# Design review: a minibinder against a DUF2218 domain-containing protein

The target was a DUF2218 domain-containing protein from Herpetosiphon.

Target sequence: MQSQATIPTALGSSYIKKLCKHYAHKIKVEYDDQQGTAYFAMGTCAMQAEAERLIFVIDAETSEAIGAIQHIMDEHFEQFAFREKLKIEWQAVEAE

Starting binder sequence: PSEAELKAAKFTEALASIAKEFGDDEAAEEILRAGEDFLGGDDPVEDVVIIVMDGAIKRVPDPEAKERLKKVAKEMYPDEYEDFLNQ

Folding the sequences together gives this model.
Amino acid sequence: MQSQATIPTALGSSYIKKLCKHYAHKIKVEYDDQQGTAYFAMGTCAMQAEAERLIFVIDAETSEAIGAIQHIMDEHFEQFAFREKLKIEWQAVEAE
Amino acid sequence: PSEAELKAAKFTEALASIAKEFGDDEAAEEILRAGEDFLGGDDPVEDVVIIVMDGAIKRVPDPEAKERLKKVAKEMYPDEYEDFLNQ
Repeated sequence: MQSQATIPTALGSSYIKKLCKHYAHKIKVEYDDQQGTAYFAMGTCAMQAEAERLIFVIDAETSEAIGAIQHIMDEHFEQFAFREKLKIEWQAVEAE
Repeated sequence: PSEAELKAAKFTEALASIAKEFGDDEAAEEILRAGEDFLGGDDPVEDVVIIVMDGAIKRVPDPEAKERLKKVAKEMYPDEYEDFLNQ
């Protein structure tokens, strides 16, 4: 099952690095200046920075796992993006 | 480290200590990690302080603990606390 969000920002690289650096204390993360992946116990969140947008994709086996990862991302992203006052708007993604 | 960074480190430790007093060791560790991750980096100290206080106040569920966290934030960083409230 997947959930996706696209956030209009030119600062996606900065947000990916903050998020991954913060998560690395508890979970496996892989990231560079343009993309990252956080490996939560219940699923994954992939992150991609483009010139004017930041994309998050959650992959998990259940709706409950999707919601748990959405909540973690909401709390930390909105905390780090306080200057831009951005919120994540998640959408369900149809498989295939 | 700068005088501003030393003050922010003491602030971070004060908030974490409050969380520990209320038995929330996980919140205390999260507060300390936010300070460790971002103080001395590319972000202005003022932004790090807001990140730390926001995380602490959201993370700690006990209402009495929240009020103590807010009191410290308002006393040490009144301008940044007002910015936090207006988010």

Every structure and binding outcome here was predicted, with no experimental measurement behind it.

## 1. Ile51Lys

The bottom line on Ile51Lys was poorer predicted binding than the starting design, which remained the incumbent. Neither design could be placed reliably on the target, so no contacts explained the cost of this charge in binder helix 3.

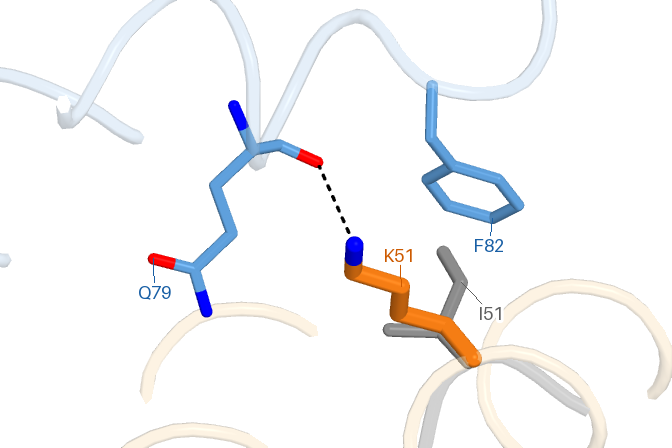
Ile51Lys near target Gln79 and Phe82, with the old binder laid onto the new pose, the old side chain gray, the new one orange and target residues blue. Each close-up shows one of several predicted models, with close polar atoms joined by dashes; the description keeps to bonds found in a majority of the models.

## 2. Asp37Gly

Modeling suggested that Asp37Gly loosened binding relative to the incumbent, and it was dropped. The binding geometry was again uncertain for both designs. Glycine may have destabilized binder helix 2, but that inference rested on general chemistry alone.

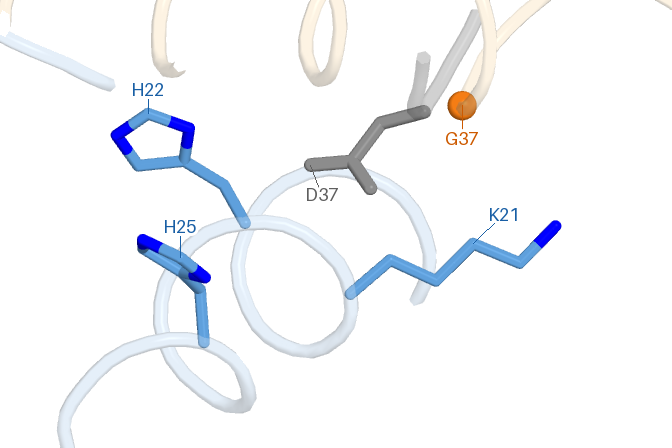
Asp37Gly with target Lys21, His22 and His25.

## 3. Asp54Tyr

Asp54Tyr was annotated as enhancing predicted affinity, and this mutant became the incumbent. The binder now had a well-defined placement, in which Tyr54 on helix 3 hydrogen-bonded to target Glu78 and lay against Glu78, Gln79 and Phe82. The ring probably supplied packing surface that aspartate lacked, while removing a negative charge near the target's glutamate.

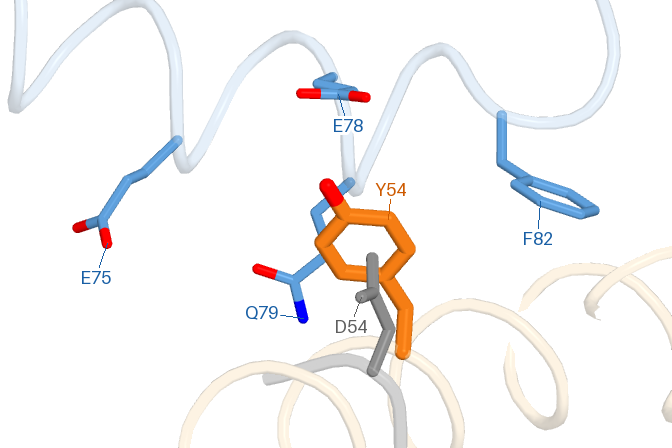
Asp54Tyr with target Glu75, Glu78, Gln79 and Phe82.

## 4. Arg33Asn

In this binder, Arg33Asn boosted predicted binding and was carried forward. Both side chains rested against target His25 from binder helix 2, so the contacts did not explain the preference for the shorter, neutral residue.

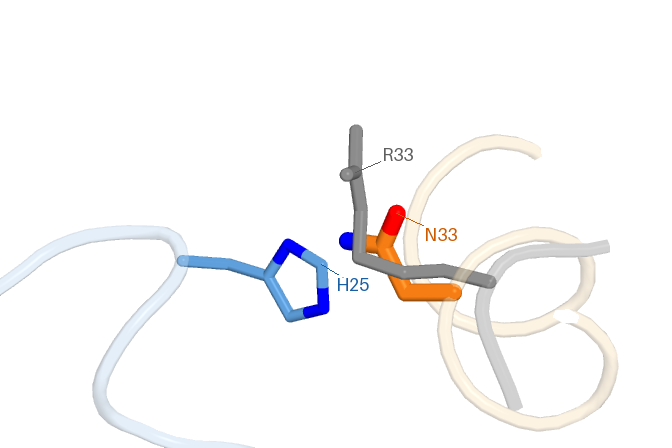
Arg33Asn beside target His25.

## 5. Phe38Ile

With Phe38Ile made, the binder was expected to bind worse than the incumbent, so phenylalanine stayed. On helix 2, Phe38 had contacted target Lys18 and Phe80, whereas isoleucine reached only Lys18. Binder Tyr54 also lost its packing against target Glu78. The smaller, branched side chain apparently could not span the same surface as the ring.

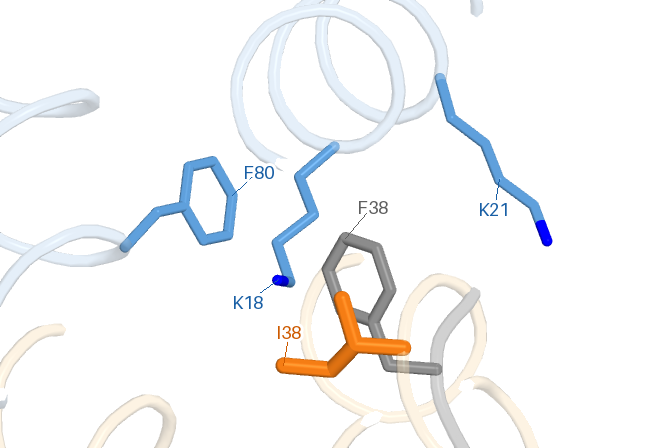
Phe38Ile with target Lys18, Lys21 and Phe80.

## 6. Asp37His

Placed in the incumbent, Asp37His seemed strongly unfavorable to predicted binding and was rejected. Binder Asp37 had nestled against target Lys21 and His25, with a backbone hydrogen bond to the former and a hydrogen bond to the latter. Histidine only grazed target Lys21 and His22. New hydrogen bonds from binder Glu30 to target His22 and His76 did not compensate. A compact carboxylate probably suited this lysine- and histidine-rich patch, which would also account for the glycine result.

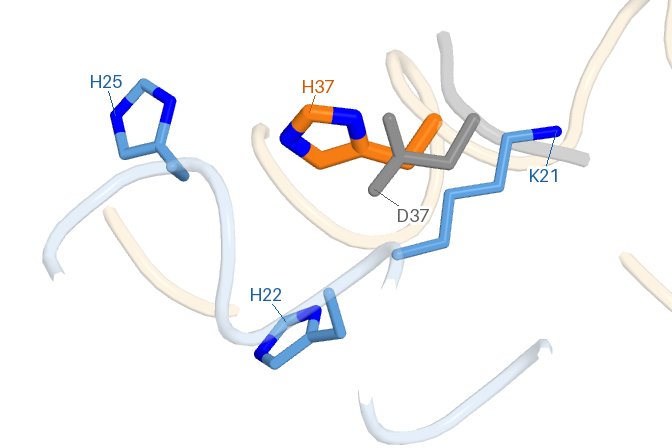
Asp37His with target Lys21, His22 and His25.

## 7. Glu36Asn

The verdict on Glu36Asn was essentially unaffected predicted binding, and the incumbent stood. Glu36 on binder helix 2 had only brushed target His25, and asparagine made no persistent contact, suggesting a peripheral position. Binder Asp83 gained packing against target Phe82 without evident benefit.

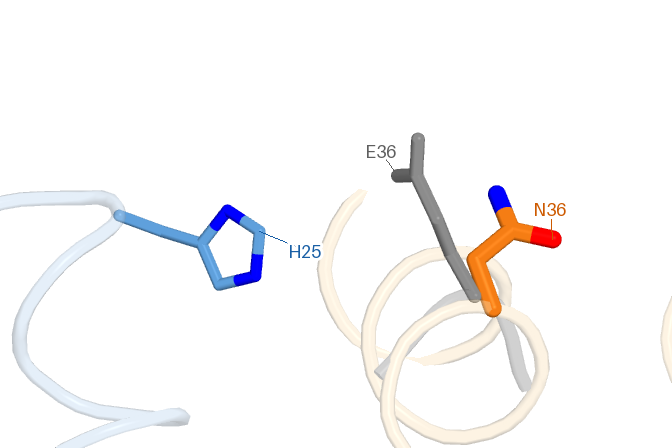
Glu36Asn near target His25.

## 8. Gly55Leu

The modeled complex suggested that Gly55Leu greatly loosened binding, so the incumbent kept glycine. On binder helix 3, leucine turned a marginal contact with target Gln79 into direct packing. However, binder Ile51 lost its packing and backbone hydrogen bond to that glutamine, and binder Arg59 lost its hydrogen bond to it. Glycine probably left the room that Gln79 needed to engage these neighbors.

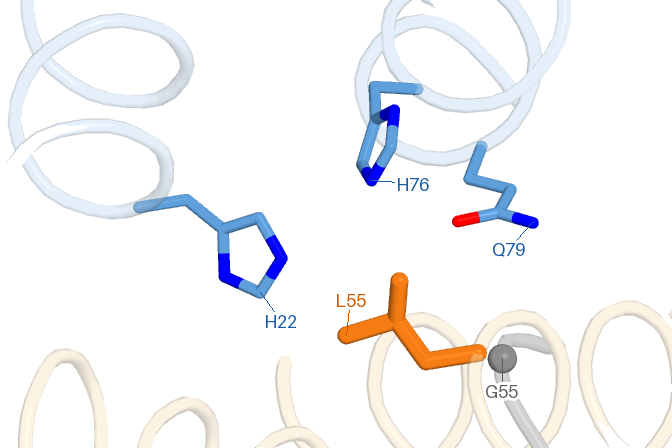
Gly55Leu with target His22, His76 and Gln79.

## 9. Asp83Glu

The computed annotation for Asp83Glu was affinity-enhancing, and the substitution was kept. Both acids formed a salt bridge from binder helix 5 to target Arg83. Glutamate's extra methylene may have eased the geometry, although the contacts themselves showed no difference.

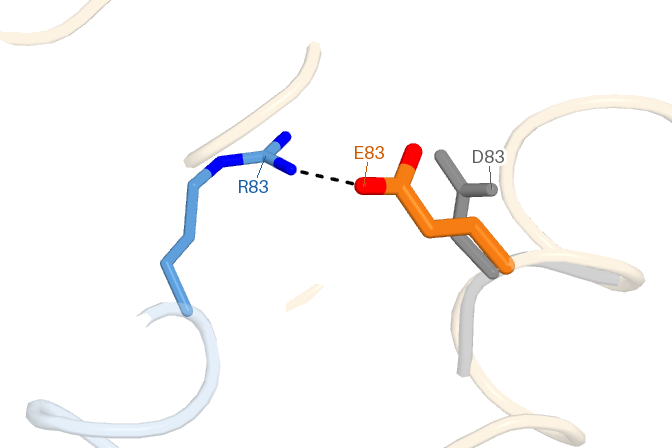
Asp83Glu beside target Arg83.

## 10. Tyr54Lys

In this binder, Tyr54Lys reduced predicted binding and was discarded. Lysine still lay against target Gln79 and Phe82 but lost tyrosine's hydrogen bond and packing with Glu78. No salt bridge replaced them despite the opposite charges, suggesting that the broad ring mattered more here than a positive charge.

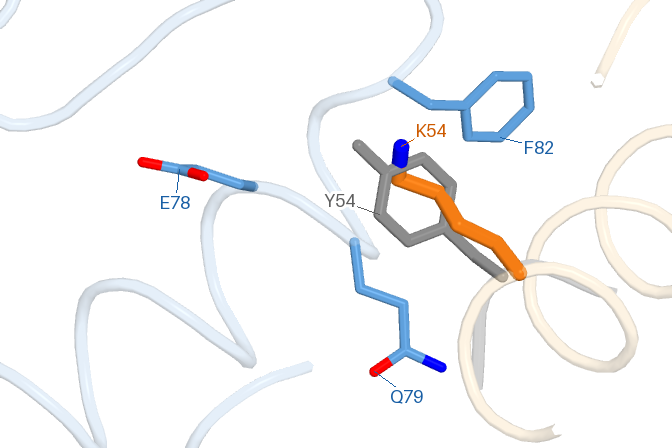
Tyr54Lys with target Glu78, Gln79 and Phe82.

## 11. Glu26Asp

With Glu26Asp made, the binder was expected to bind about equally well, and the incumbent was retained. Shortening this helix 2 side chain reduced a salt bridge with target Lys26 to a glancing contact. That ion pair apparently contributed little, as is common when water competes for both charges.

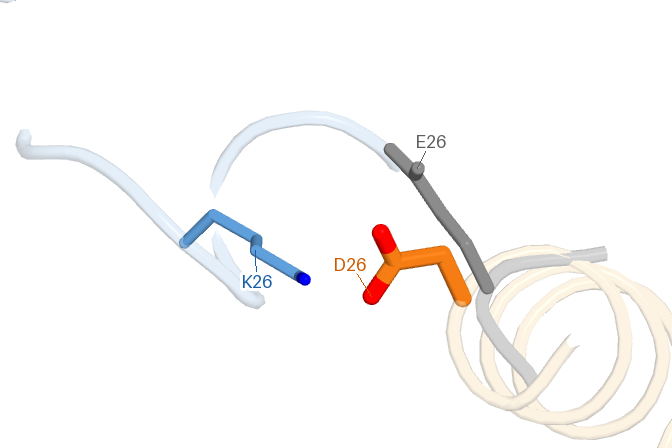
Glu26Asp beside target Lys26.

## 12. Ile51Met

Ile51Met appeared favorable to predicted binding, and the mutant replaced the incumbent. Methionine preserved the backbone hydrogen bond to target Gln79 and the packing against Gln79, Phe80 and Phe82, while also reaching target Lys18. Its flexible, nonpolar chain probably fitted the two aromatic rings better. The earlier lysine mutant, though made in a different background, suggested that length alone was insufficient.

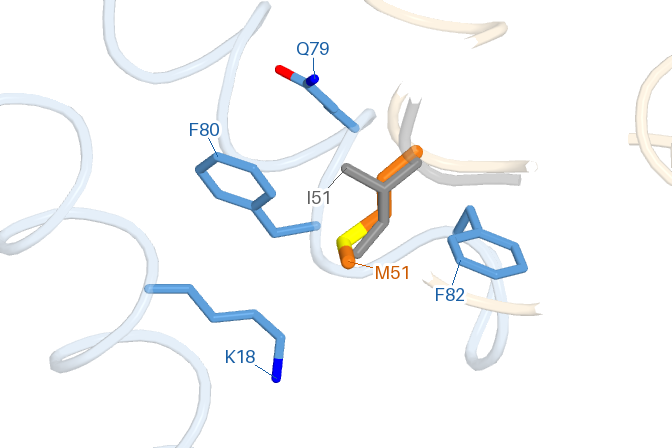
Ile51Met with target Lys18, Gln79, Phe80 and Phe82.

## 13. Glu29Tyr and Gln87Trp

The bottom line on Glu29Tyr with Gln87Trp was much poorer predicted binding, and neither was kept. On binder helix 2, Tyr29 met target Lys26, where glutamate had made no lasting contact. At the binder's terminal loop, Trp87 retained glutamine's contact with target Phe82 and added Lys85.

Meanwhile, binder Tyr54 gained a hydrogen bond to target Glu78 but lost its packing against Phe82. Binder Lys58 lost its salt bridge to target Glu78, and binder Arg59 its packing against target Glu75. The added bulk may have disturbed the seating of helix 3, but neither substitution could be blamed individually.

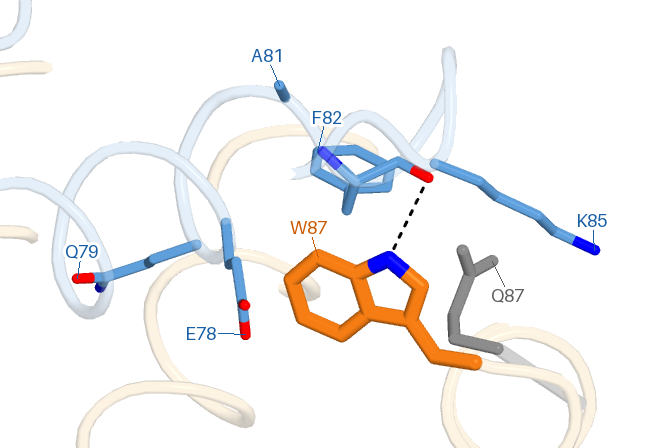
Gln87Trp with target Glu78, Gln79, Ala81, Phe82 and Lys85.

## 14. Arg59Val

The modeled complex indicated looser binding for Arg59Val than for the incumbent, so arginine remained. From binder helix 3, Arg59 had lain against target Glu75 and hydrogen-bonded to both its backbone and target Gln79. Valine scarcely reached Glu75, and its short side chain could donate no hydrogen bonds, which likely explained the loss.

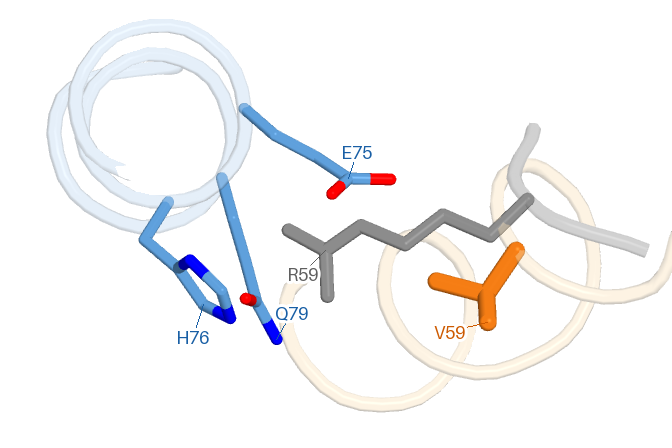
Arg59Val with target Glu75, His76 and Gln79.

## 15. Tyr54Lys with Met51 present

Tyr54Lys, now in the incumbent carrying Met51, was annotated as reducing predicted affinity and was again dropped. Tyrosine had covered target Glu78, Gln79 and Phe82, while lysine retained only Gln79. Binder Arg59 lost its hydrogen bond to the target Glu75 backbone, although binder Asp37 gained one to target His22. Tyrosine was preferred even without its Glu78 hydrogen bond here, which supported ring packing as its main contribution.

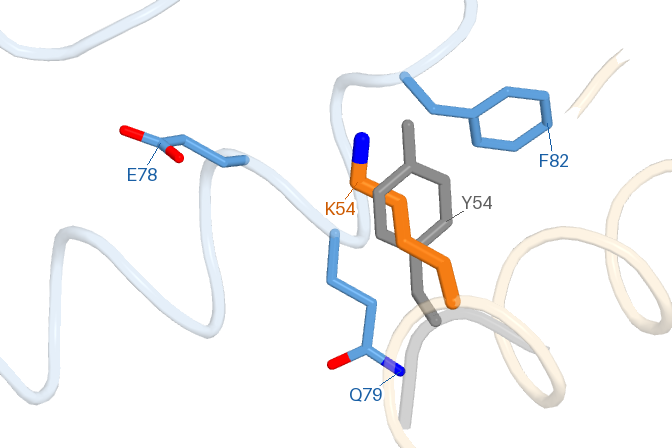
Tyr54Lys beside target Glu78, Gln79 and Phe82.

## 16. Ala9Arg and Ala34Val

In this binder, Ala9Arg together with Ala34Val boosted predicted binding, and both were kept. Position 9 on helix 1 made no sustained target contact before or after. On helix 2, Ala34 had skimmed target Gln79, and valine lightly touched target His22 as well. Binder Met51 lost its contact with target Lys18. These small changes did not explain the gain, and neither substitution was tested alone.

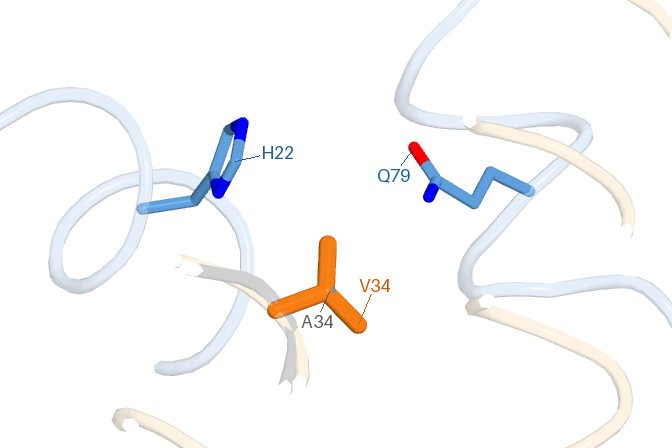
Ala34Val with target His22 and Gln79.

## The resulting design

Mutant 16 was the best overall, with a confidently modeled interface and far better predicted binding than the start. It carried Ala9Arg, Arg33Asn, Ala34Val, Ile51Met, Asp54Tyr and Asp83Glu.

Final binder sequence: PSEAELKARKFTEALASIAKEFGDDEAAEEILNVGEDFLGGDDPVEDVVIMVMYGAIKRVPDPEAKERLKKVAKEMYPDEYEEFLNQ

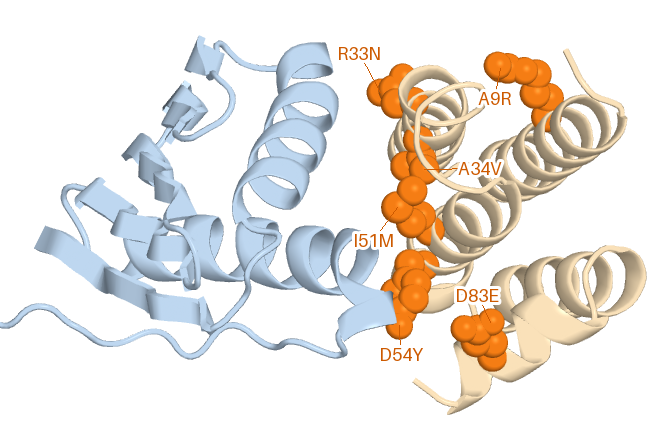
The whole final complex, with the target pale blue, the binder pale orange and side chains that differ from the start as orange spheres.

## What this target wanted from a binder

The predictions favored nonpolar and aromatic packing from binder helix 3 against target Gln79, Phe80 and Phe82, with flexible methionine at position 51 and tyrosine at 54. Binder Gly55 appeared to leave space for target Gln79, while the long Arg59 side chain hydrogen-bonded to it.

On binder helix 2, they favored a short acid at 37 facing target Lys21 and His25, an aromatic ring at 38 spanning target Lys18 and Phe80, and asparagine over arginine at 33. Glutamate was preferred to aspartate at binder position 83, opposite target Arg83. Binder Asp43, Asp47 and Lys58 formed salt bridges with target Lys18, Arg83 and Glu78, respectively, but were never varied. Binder positions 26 and 36 tolerated the polar substitutions tried, and Arg9 and Val34 were supported only as a pair.

The predictions argued against lysine at binder positions 51 or 54, glycine or histidine at 37, smaller branched residues at 38 or 59, bulk at 55, and large aromatics at 29 and 87 together. Added contacts were a poor trade when they came at the expense of those already made by helix 3.